User: The target is the cysteine-rich CPCC domain-containing protein from Tenericutes bacterium ADurb.BinA124.

Target sequence: MEEQRIKDGMKECMVCHNFTLPKKSKFEICEICKWQNDEVAHDNPDEPSGGPNEMSLNEARKAWREGRPIK

Starting nanobody, numbered sequentially along the chain: QVQLVESGGGLVQAGGSLRLSCAASERIDSFNGMGWFRQAPGKEREFVAAIYIASGYLDYADSVKGRFTISRDNNKNTISLQMNSLKPEDTAVYYCAAPVLRLSGGRYERTFHWGQGTQVTVSS

A model of the two together, with the target as the first chain:
């Protein structure tokens, strides 16, 4: 299971891997890729969490890799 | 504006190795990654591997994990793809790709820049 890294006081977005989230973010939206941080989605990356994102984490990663919007 | 030039393709027997390189003409923004896609005849272009420059995160398609390694050259705007344990199904044109982020109207937009491709052929 991947951990979100911290760099310069910012937390890693687990979709685009930029450091765009507040250190204590639980639900902030990444300004770059628009993934909303969601611990349940990160713990179950192949399943939609039932939370703020329509996609699972791995679906969002695939969309990002291919240049499609994240929902 | 950004130009990407691939090299290192060729013909190799199954089980063999190749190393691809991609040189970028400009410095790539830390919010952009660089990576590799491939396209076999009659198939859609598919993701292979990427390096996310800001974090150093390495990302691989499931079909190549454990066999391919993407890396960045410390001296250059160059990435490489070390391809080991090659299989006939790895036969494809390999494209280097660099997403460029532009902030437009308060939103980030991504545009992919592509190289011209280098042929990799793996014989059985």
């Amino acid at each position: 299971m991947e951990e979100q890294r911290i760099k310069d006081g910012m937390k890693e977005c687990m979709v685009c891997h930029n450091f765009t989230l507040p250190k204590k973010s639980k639900f902030e939206i990444c300004e770059i890729c628009k993934w909303q941080n969601d611990e349940v989605a990160h713990d179950n990356p192949d399943e939609p969490s039932g939370g703020p994102n329509e996609m699972s984490l791995n679906e969002a990663r695939k969309a990002w890799r291919e240049g499609r919007p994240i929902k | 504006q950004v130009q990407l030039v691939e090299s290192g393709g060729g013909l190799v027997q199954a089980g063999g190795s190749l190393r691809l390189s991609c040189a970028a003409s400009e410095r790539i923004d830390s919010f952009n990654g660089m990576g590799w896609f491939r396209q076999a005849p009659g198939k859609e272009r598919e993701f292979v591997a990427a390096i996310y420059i800001a974090s150093g995160y390495l990302d691989y398609a499931d079909s190549v994990k454990g066999r391919f390694t993407i890396s960045r050259d410390n001296n250059k705007n160059t990435i490489s793809l070390q391809m080991n344990s090659l299989k006939p199904e790895d036969t494809a044109v390999y494209y280097c790709a660099a997403p460029v982020l532009r902030l437009s109207g308060g939103r980030y937009e991504r545009t992919f820049h592509w190289g011209q491709g280098t042929q990799v052929t793996v014989s059985s």

All structures and outcomes here are predictions, and none comes from a binding measurement.

How does Ala54Phe + Tyr57Asp + Tyr108His fare?

Advisor: This candidate is predicted to destabilize the complex severely. In the starting binder's CDR2, Ala54 grazes the target's Lys7, Asn18 and Phe19, while Tyr57 hydrogen-bonds to Glu2 and packs against Glu2 and His17. Tyr108, in CDR3, rests on the target's Ile32. The candidate has no reliable pose. Asp57 might repel Glu2, but no single substitution can be blamed.

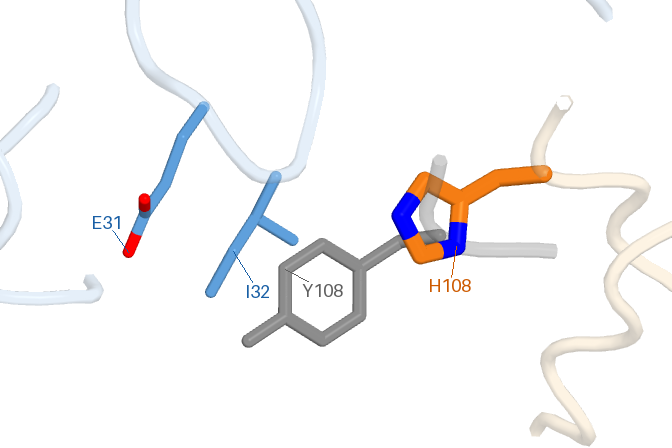
Tyr108His, overlaid on the earlier design's pose near the target's Glu31 and Ile32, with the old side chain gray, the new one orange and target residues blue. These views use one predicted model apiece and draw its polar contacts as dashes; only those that persist from model to model count as bonds in the text.

User: What about Ser30His + Gly56Leu + Arg110His?

Advisor: It is far inferior by the score. The binder's Ser30, in CDR1, has no lasting contact, and Gly56, in CDR2, only brushes the target's Arg5. Arg110, in CDR3, lies against the target's Trp64 and hydrogen-bonds to its backbone. After the substitutions the placement is uncertain. A shorter histidine may miss that backbone, though the other changes could matter as much.

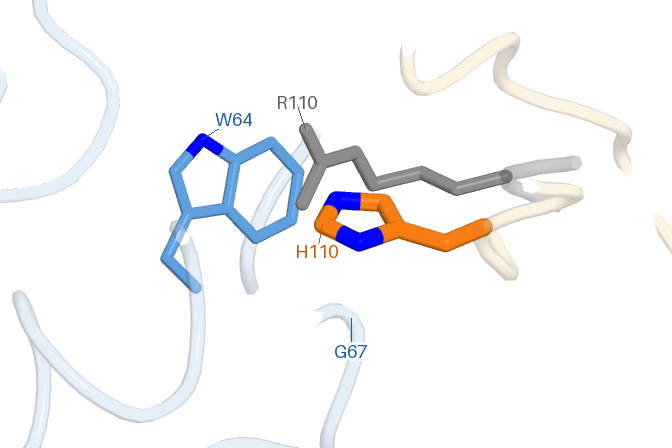
Arg110His beside the target's Trp64 and Gly67.

User: What does Phe112Arg do?

Advisor: It is predicted to destabilize the complex greatly. Phe112, in the binder's CDR3, lies against the target's Glu66 and Gly67, whereas the arginine candidate finds no dependable pose. Glycine leaves the backbone exposed, which may suit a flat ring better than a flexible, charged chain, even with a glutamate nearby.

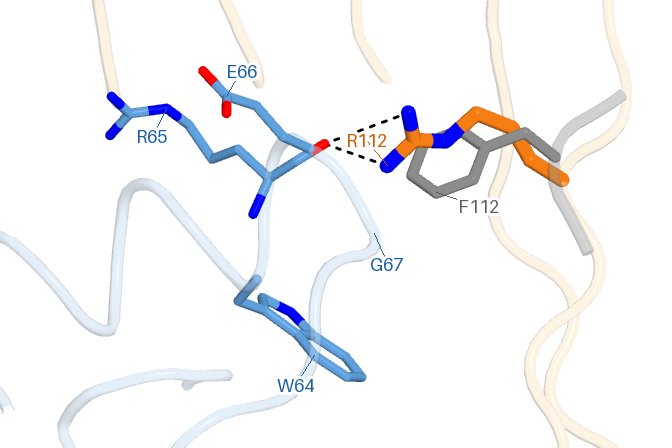
Phe112Arg with the target's Trp64, Arg65, Glu66 and Gly67.

User: And Tyr57Met?

Advisor: This candidate is inferior by the score, so the starting design remains the running best. With methionine, the binder cannot be placed with confidence. That side chain is hydrophobic, but has neither a hydroxyl for the target's Glu2 nor a ring to lay against His17, and either loss could contribute.

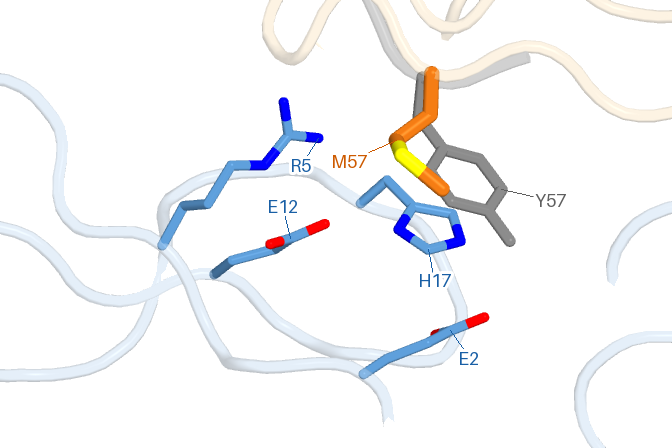
Tyr57Met among the target's Glu2, Arg5, Glu12 and His17.

User: How does Arg110Gln compare?

Advisor: It is predicted to stabilize the complex and becomes the running best. Like arginine, the binder's glutamine packs on the target's Trp64 and hydrogen-bonds to its backbone. A neutral amide can donate that bond, so a positive charge seems unnecessary. The unchanged contacts do not explain the gain itself.

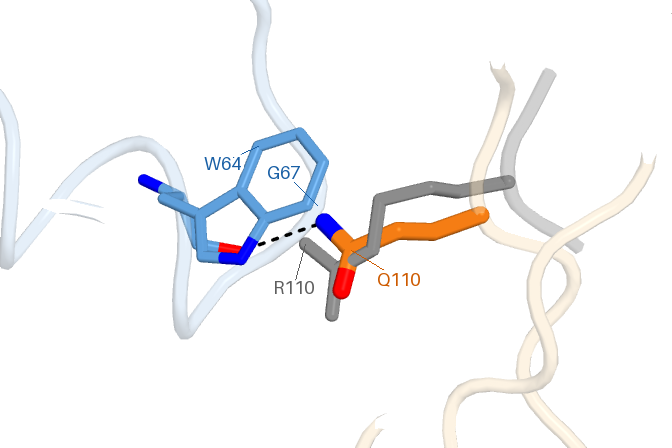
Arg110Gln next to the target's Trp64 and Gly67.

User: What happens with Phe112Pro?

Advisor: The candidate is inferior to the running best by the score. Proline still touches the target's Gly67 but loses Glu66. The binder's Asn32, in CDR1, gains packing against the target's Trp64, without making up the difference. Proline's small ring probably covers too little surface, and it also constrains the CDR3 backbone.

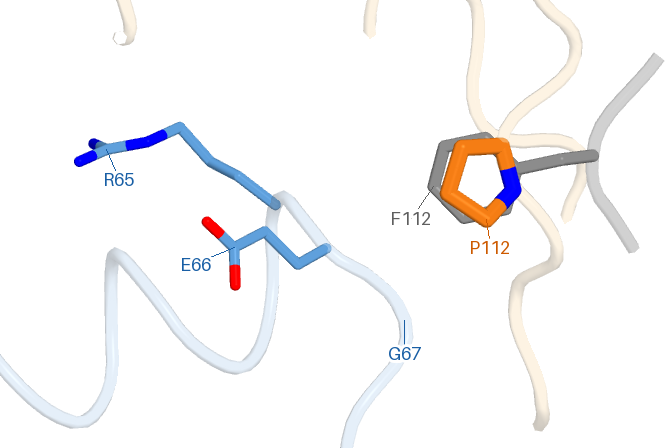
Phe112Pro with the target's Arg65, Glu66 and Gly67.

User: What is the result for Tyr57Gln?

Advisor: A large destabilization of the complex is predicted. Tyrosine's contacts with the target's Glu2 and His17 give way to an uncertain pose. Glutamine could in principle donate a hydrogen bond to Glu2, which suggests that a donor is not enough without the reach and flat face of an aromatic ring.

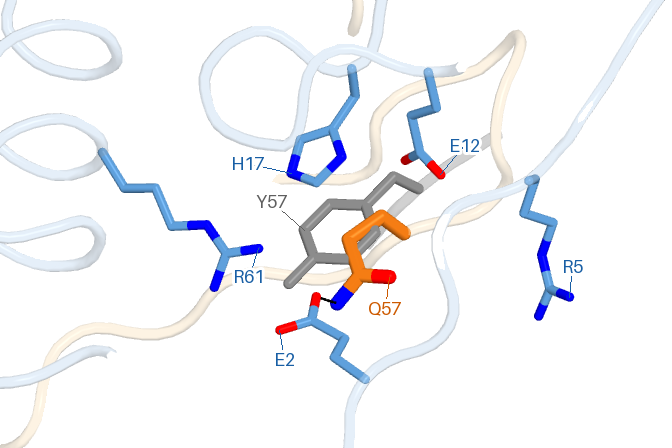
Tyr57Gln among the target's Glu2, Arg5, Glu12, His17 and Arg61.

User: Where does Pro99Met land?

Advisor: It is superior by the score and is carried forward, joining Gln110 in the running best. Pro99, in the binder's CDR3, has no stable target contact, while methionine lightly touches the target's Arg65. The binder's Tyr52, in CDR2, also trades its packing on Cys16 for Trp64. Since the direct contact is so light, the benefit may come from the interface settling differently once proline's constraint is gone.

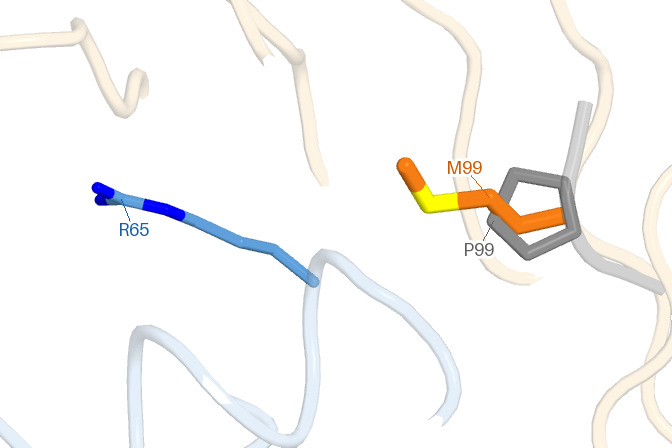
Pro99Met near the target's Arg65.

User: How about Asn32Arg + Tyr57Arg + Tyr108Arg?

Advisor: Together they are predicted to destabilize the complex sharply. In the running best, the binder's Asn32 hydrogen-bonds to the target's Asn18, Tyr57 engages Glu2 and His17, and Tyr108 packs on Glu31 and Ile32. No convincing pose emerges with the arginines. Nearby glutamates apparently cannot compensate for the lost rings and amide, although the individual effects are inseparable.

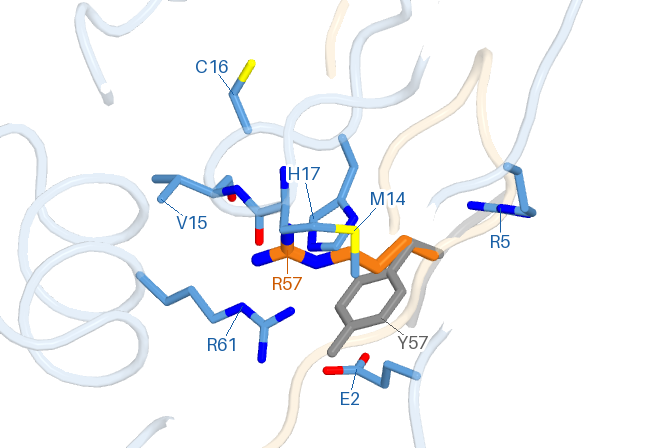
Tyr57Arg, overlaid on the earlier design's pose, with the target's Glu2, Arg5, Met14, Val15, Cys16, His17 and Arg61.

User: What does Tyr108Ala do?

Advisor: By the score, it is far inferior. The binder's tyrosine covers the target's Glu31 and Ile32, whereas alanine only grazes Ile32. A methyl group probably leaves much of that hydrophobic side chain uncovered, suggesting that this position needs bulk.

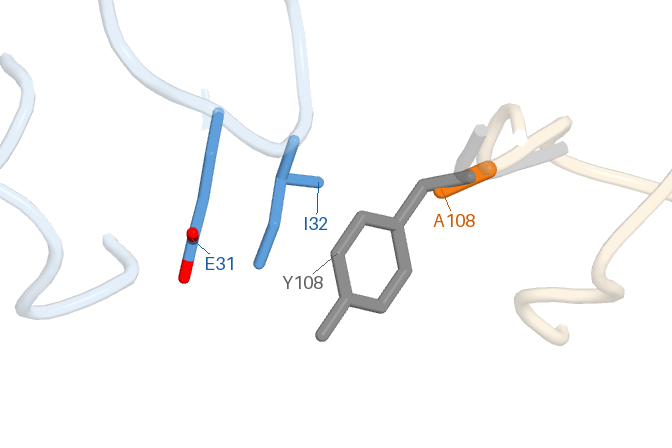
Tyr108Ala opposite the target's Glu31 and Ile32.

User: And Tyr57Trp?

Advisor: It is about level with the running best by the score, and Tyr57 stays. Tyrosine hydrogen-bonds to the target's Glu2 and packs on His17. Tryptophan packs on both and hydrogen-bonds to His17 instead. Unlike methionine or glutamine, it combines an aromatic face with a donor, which may be why it can stand in.

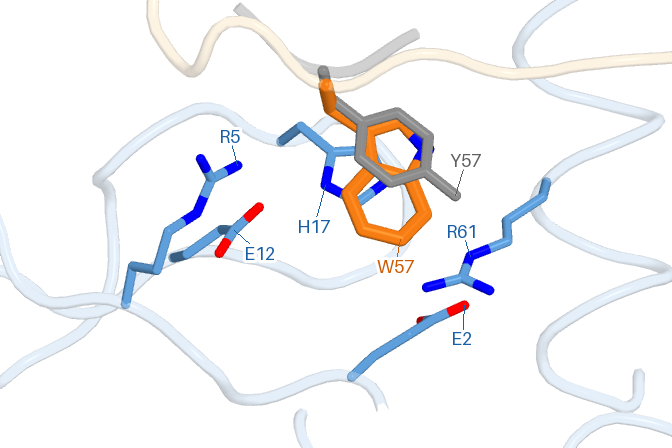
Tyr57Trp among the target's Glu2, Arg5, Glu12, His17 and Arg61.

User: What comes of Arg107Gly?

Advisor: Predicted stability is essentially unchanged, and the substitution is not kept. Arg107, in the binder's CDR3, sits near the like-charged Lys34 of the target, while glycine makes no persistent contact. Any repulsion may be weak, or its removal may be offset by a more flexible loop.

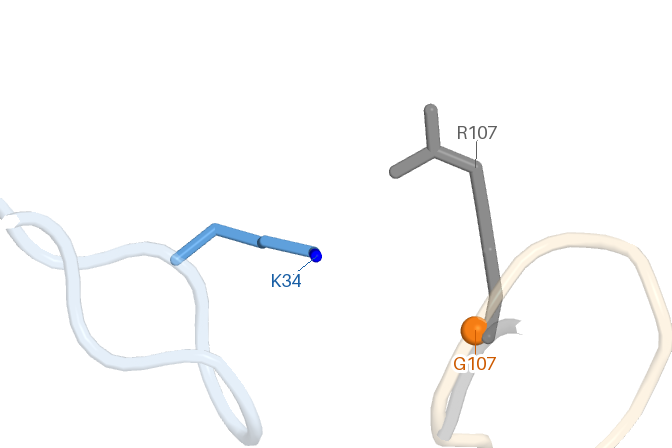
Arg107Gly near the target's Lys34.

User: How does Tyr108Met do?

Advisor: It is predicted to destabilize the complex. Methionine only brushes the target's Glu31 and Ile32, where tyrosine packs against them. The penalty is smaller than with alanine, consistent with a longer hydrophobic chain replacing part of what a broad ring provides.

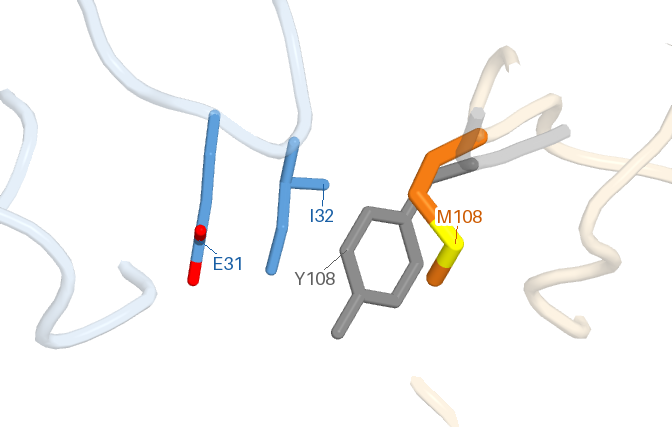
Tyr108Met facing the target's Glu31 and Ile32.

User: What about Ala54Phe by itself?

Advisor: It roughly ties by the score and is not adopted. In the running best, the backbone of the binder's Ala54 hydrogen-bonds to the target's Lys7, which phenylalanine merely grazes. Packing on the target's Trp64 also passes from the binder's Tyr52 to Met99. This tolerance suggests that the first candidate's large loss owed more to Tyr57Asp, Tyr108His or both.

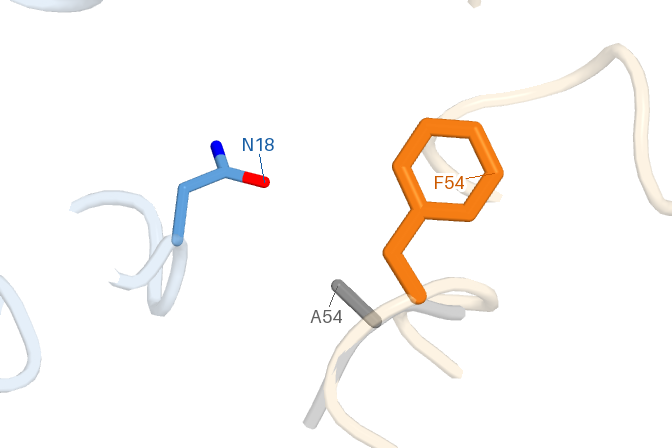
Ala54Phe beside the target's Asn18.

User: And Ala54Tyr?

Advisor: Again, predicted stability hardly moves, so Ala54 remains. Tyrosine keeps the backbone bond to the target's Lys7, packs on Lys7 and Phe19, and hydrogen-bonds to Asp8. The binder's Met99 gains packing on Trp64, while its Ser55 loses packing on His17. The added contacts bring no net benefit, perhaps because of that loss or the cost of pulling polar groups out of water.

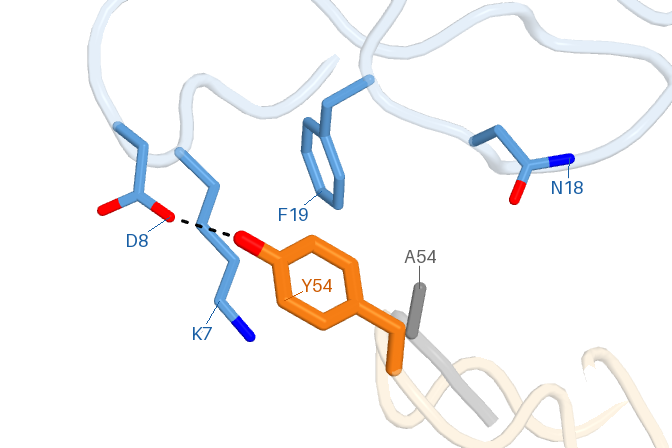
Tyr at binder position 54, replacing Ala, with the target's Lys7, Asp8, Asn18 and Phe19.

User: What is the outcome of Ala54Pro + Gln110Arg + Thr111Val?

Advisor: The candidate is comparable by the score, leaving the running best as it is. Pro54 retains the backbone bond to the target's Lys7, and CDR3 position 111 has no steady contact with either side chain. The restored Arg110 keeps glutamine's contacts with the target's Trp64, adds hydrogen bonds to the backbones of Ala63 and Arg68, and packs on Gly67. The binder's Tyr52 also picks up Cys16, and Met99 picks up Trp64. These extra contacts yield no gain, though opposing effects could be cancelling.

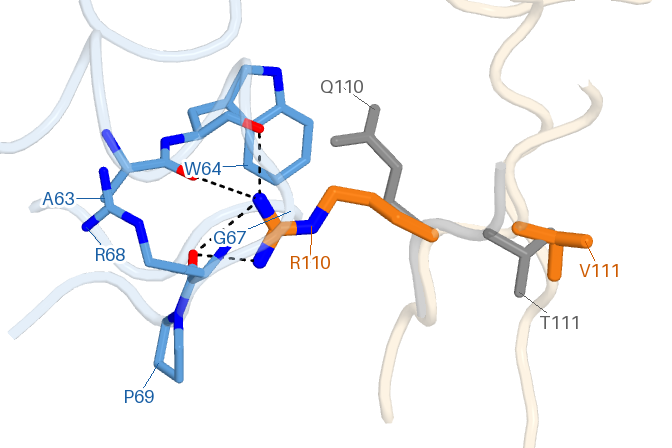
Gln110Arg and Thr111Val with the target's Ala63, Trp64, Gly67, Arg68 and Pro69.

User: How does Phe112Gln fare?

Advisor: It is predicted to destabilize the complex substantially. Glutamine keeps the packing on the target's Glu66 and hydrogen-bonds to the Arg65 backbone, but loses Gly67. The binder's Asn32 gains hydrogen bonds to Trp64 and the Cys16 backbone and packs on Trp64, which Tyr52 leaves. Alongside the arginine and proline results, this suggests that nonpolar cover over Gly67 matters more than new polar contacts.

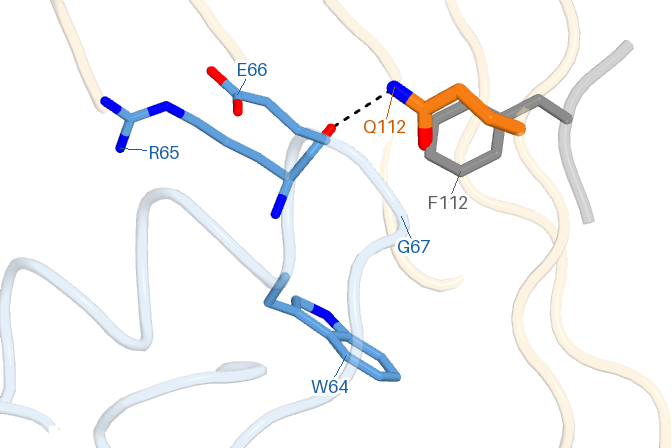
Phe112Gln with the target's Trp64, Arg65, Glu66 and Gly67.

User: What happens with Ala54Val + Ser55Gly + Tyr108Trp?

Advisor: This candidate is superior by the score and becomes the running best. In CDR2, Val54 exchanges the backbone bond to the target's Lys7 for packing on Phe19. Gly55 keeps the backbone bond to Arg5, but gives up serine's bond to the His17 backbone and its packing on His17 and Phe19. In CDR3, Trp108 packs on Ile32 without tyrosine's Glu31 contact, and Met99 gains packing on Trp64. Valine and tryptophan may suit their hydrophobic partners, and glycine may ease the CDR2 turn, but the credit belongs to the combination.

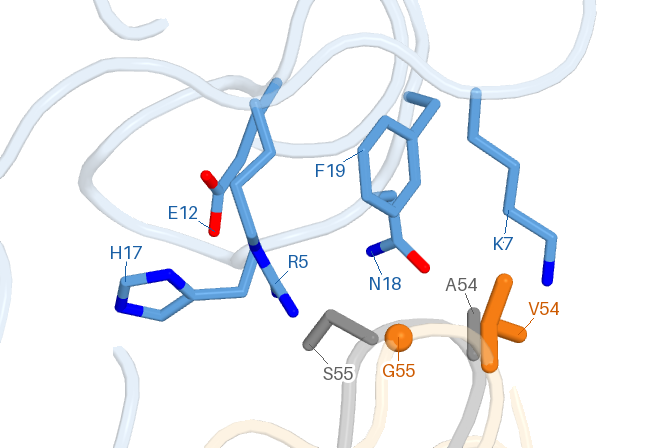
Ser55Gly and Ala54Val among the target's Arg5, Lys7, Glu12, His17, Asn18 and Phe19.

User: And Val54Ile?

Advisor: No appreciable change in stability is predicted, so Val54 stays. The binder's valine packs on the target's Phe19, while isoleucine packs on Lys7 instead. Swapping one partner for another fits the tolerance this position shows elsewhere.

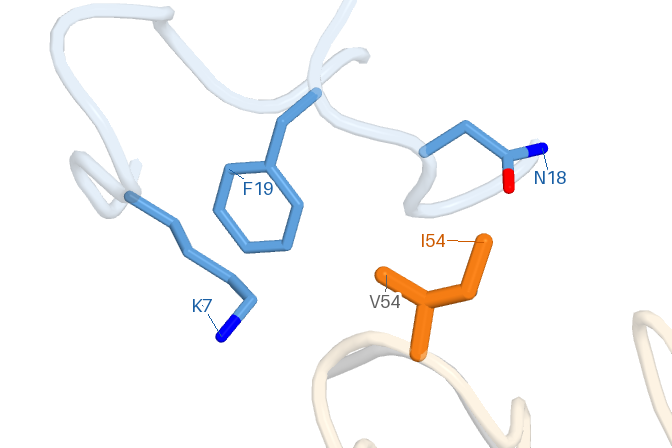
Val54Ile with the target's Lys7, Asn18 and Phe19.

User: Which design is best overall?

Advisor: The one carrying Ala54Val + Ser55Gly + Pro99Met + Tyr108Trp + Arg110Gln. It is far superior to the start by the score, although its predicted interface is only moderately confident.

Final sequence: QVQLVESGGGLVQAGGSLRLSCAASERIDSFNGMGWFRQAPGKEREFVAAIYIVGGYLDYADSVKGRFTISRDNNKNTISLQMNSLKPEDTAVYYCAAMVLRLSGGRWEQTFHWGQGTQVTVSS

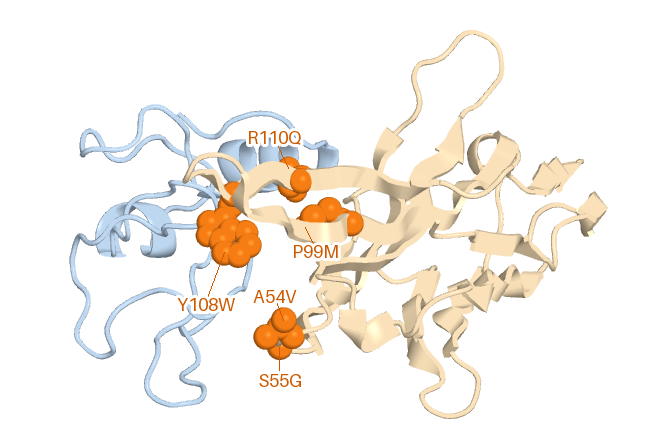
The whole final complex, with the target pale blue, the binder pale orange and the side chains that differ from the start as orange spheres.

User: What does this target want from a binder?

Advisor: The predictions favor large aromatic side chains at three binder positions. Position 57 suits tyrosine or tryptophan, offering a ring and a hydrogen-bond donor to the target's Glu2 and His17. Position 108 suits tyrosine, or tryptophan within the final combination, over the target's Ile32. Position 112 suits phenylalanine over Gly67.

The target's helical Trp64 is a hub, packed by the binder's Tyr52, Met99, Leu101 and Gln110. As single substitutions, methionine is favored over proline at 99, and glutamine over arginine at 110, where it still bonds to the Trp64 backbone. The starting design's contacts with the target's Arg65, packing from framework Phe47 and a salt bridge from CDR2 Asp59, persist but are untested by substitution. Binder position 54 accepts varied side chains, and position 107 tolerates losing its charge.

The predictions argue against replacing the rings at 57, 108 and 112 with small, flexible or charged residues, and against counting on extra hydrogen bonds to repay lost aromatic packing.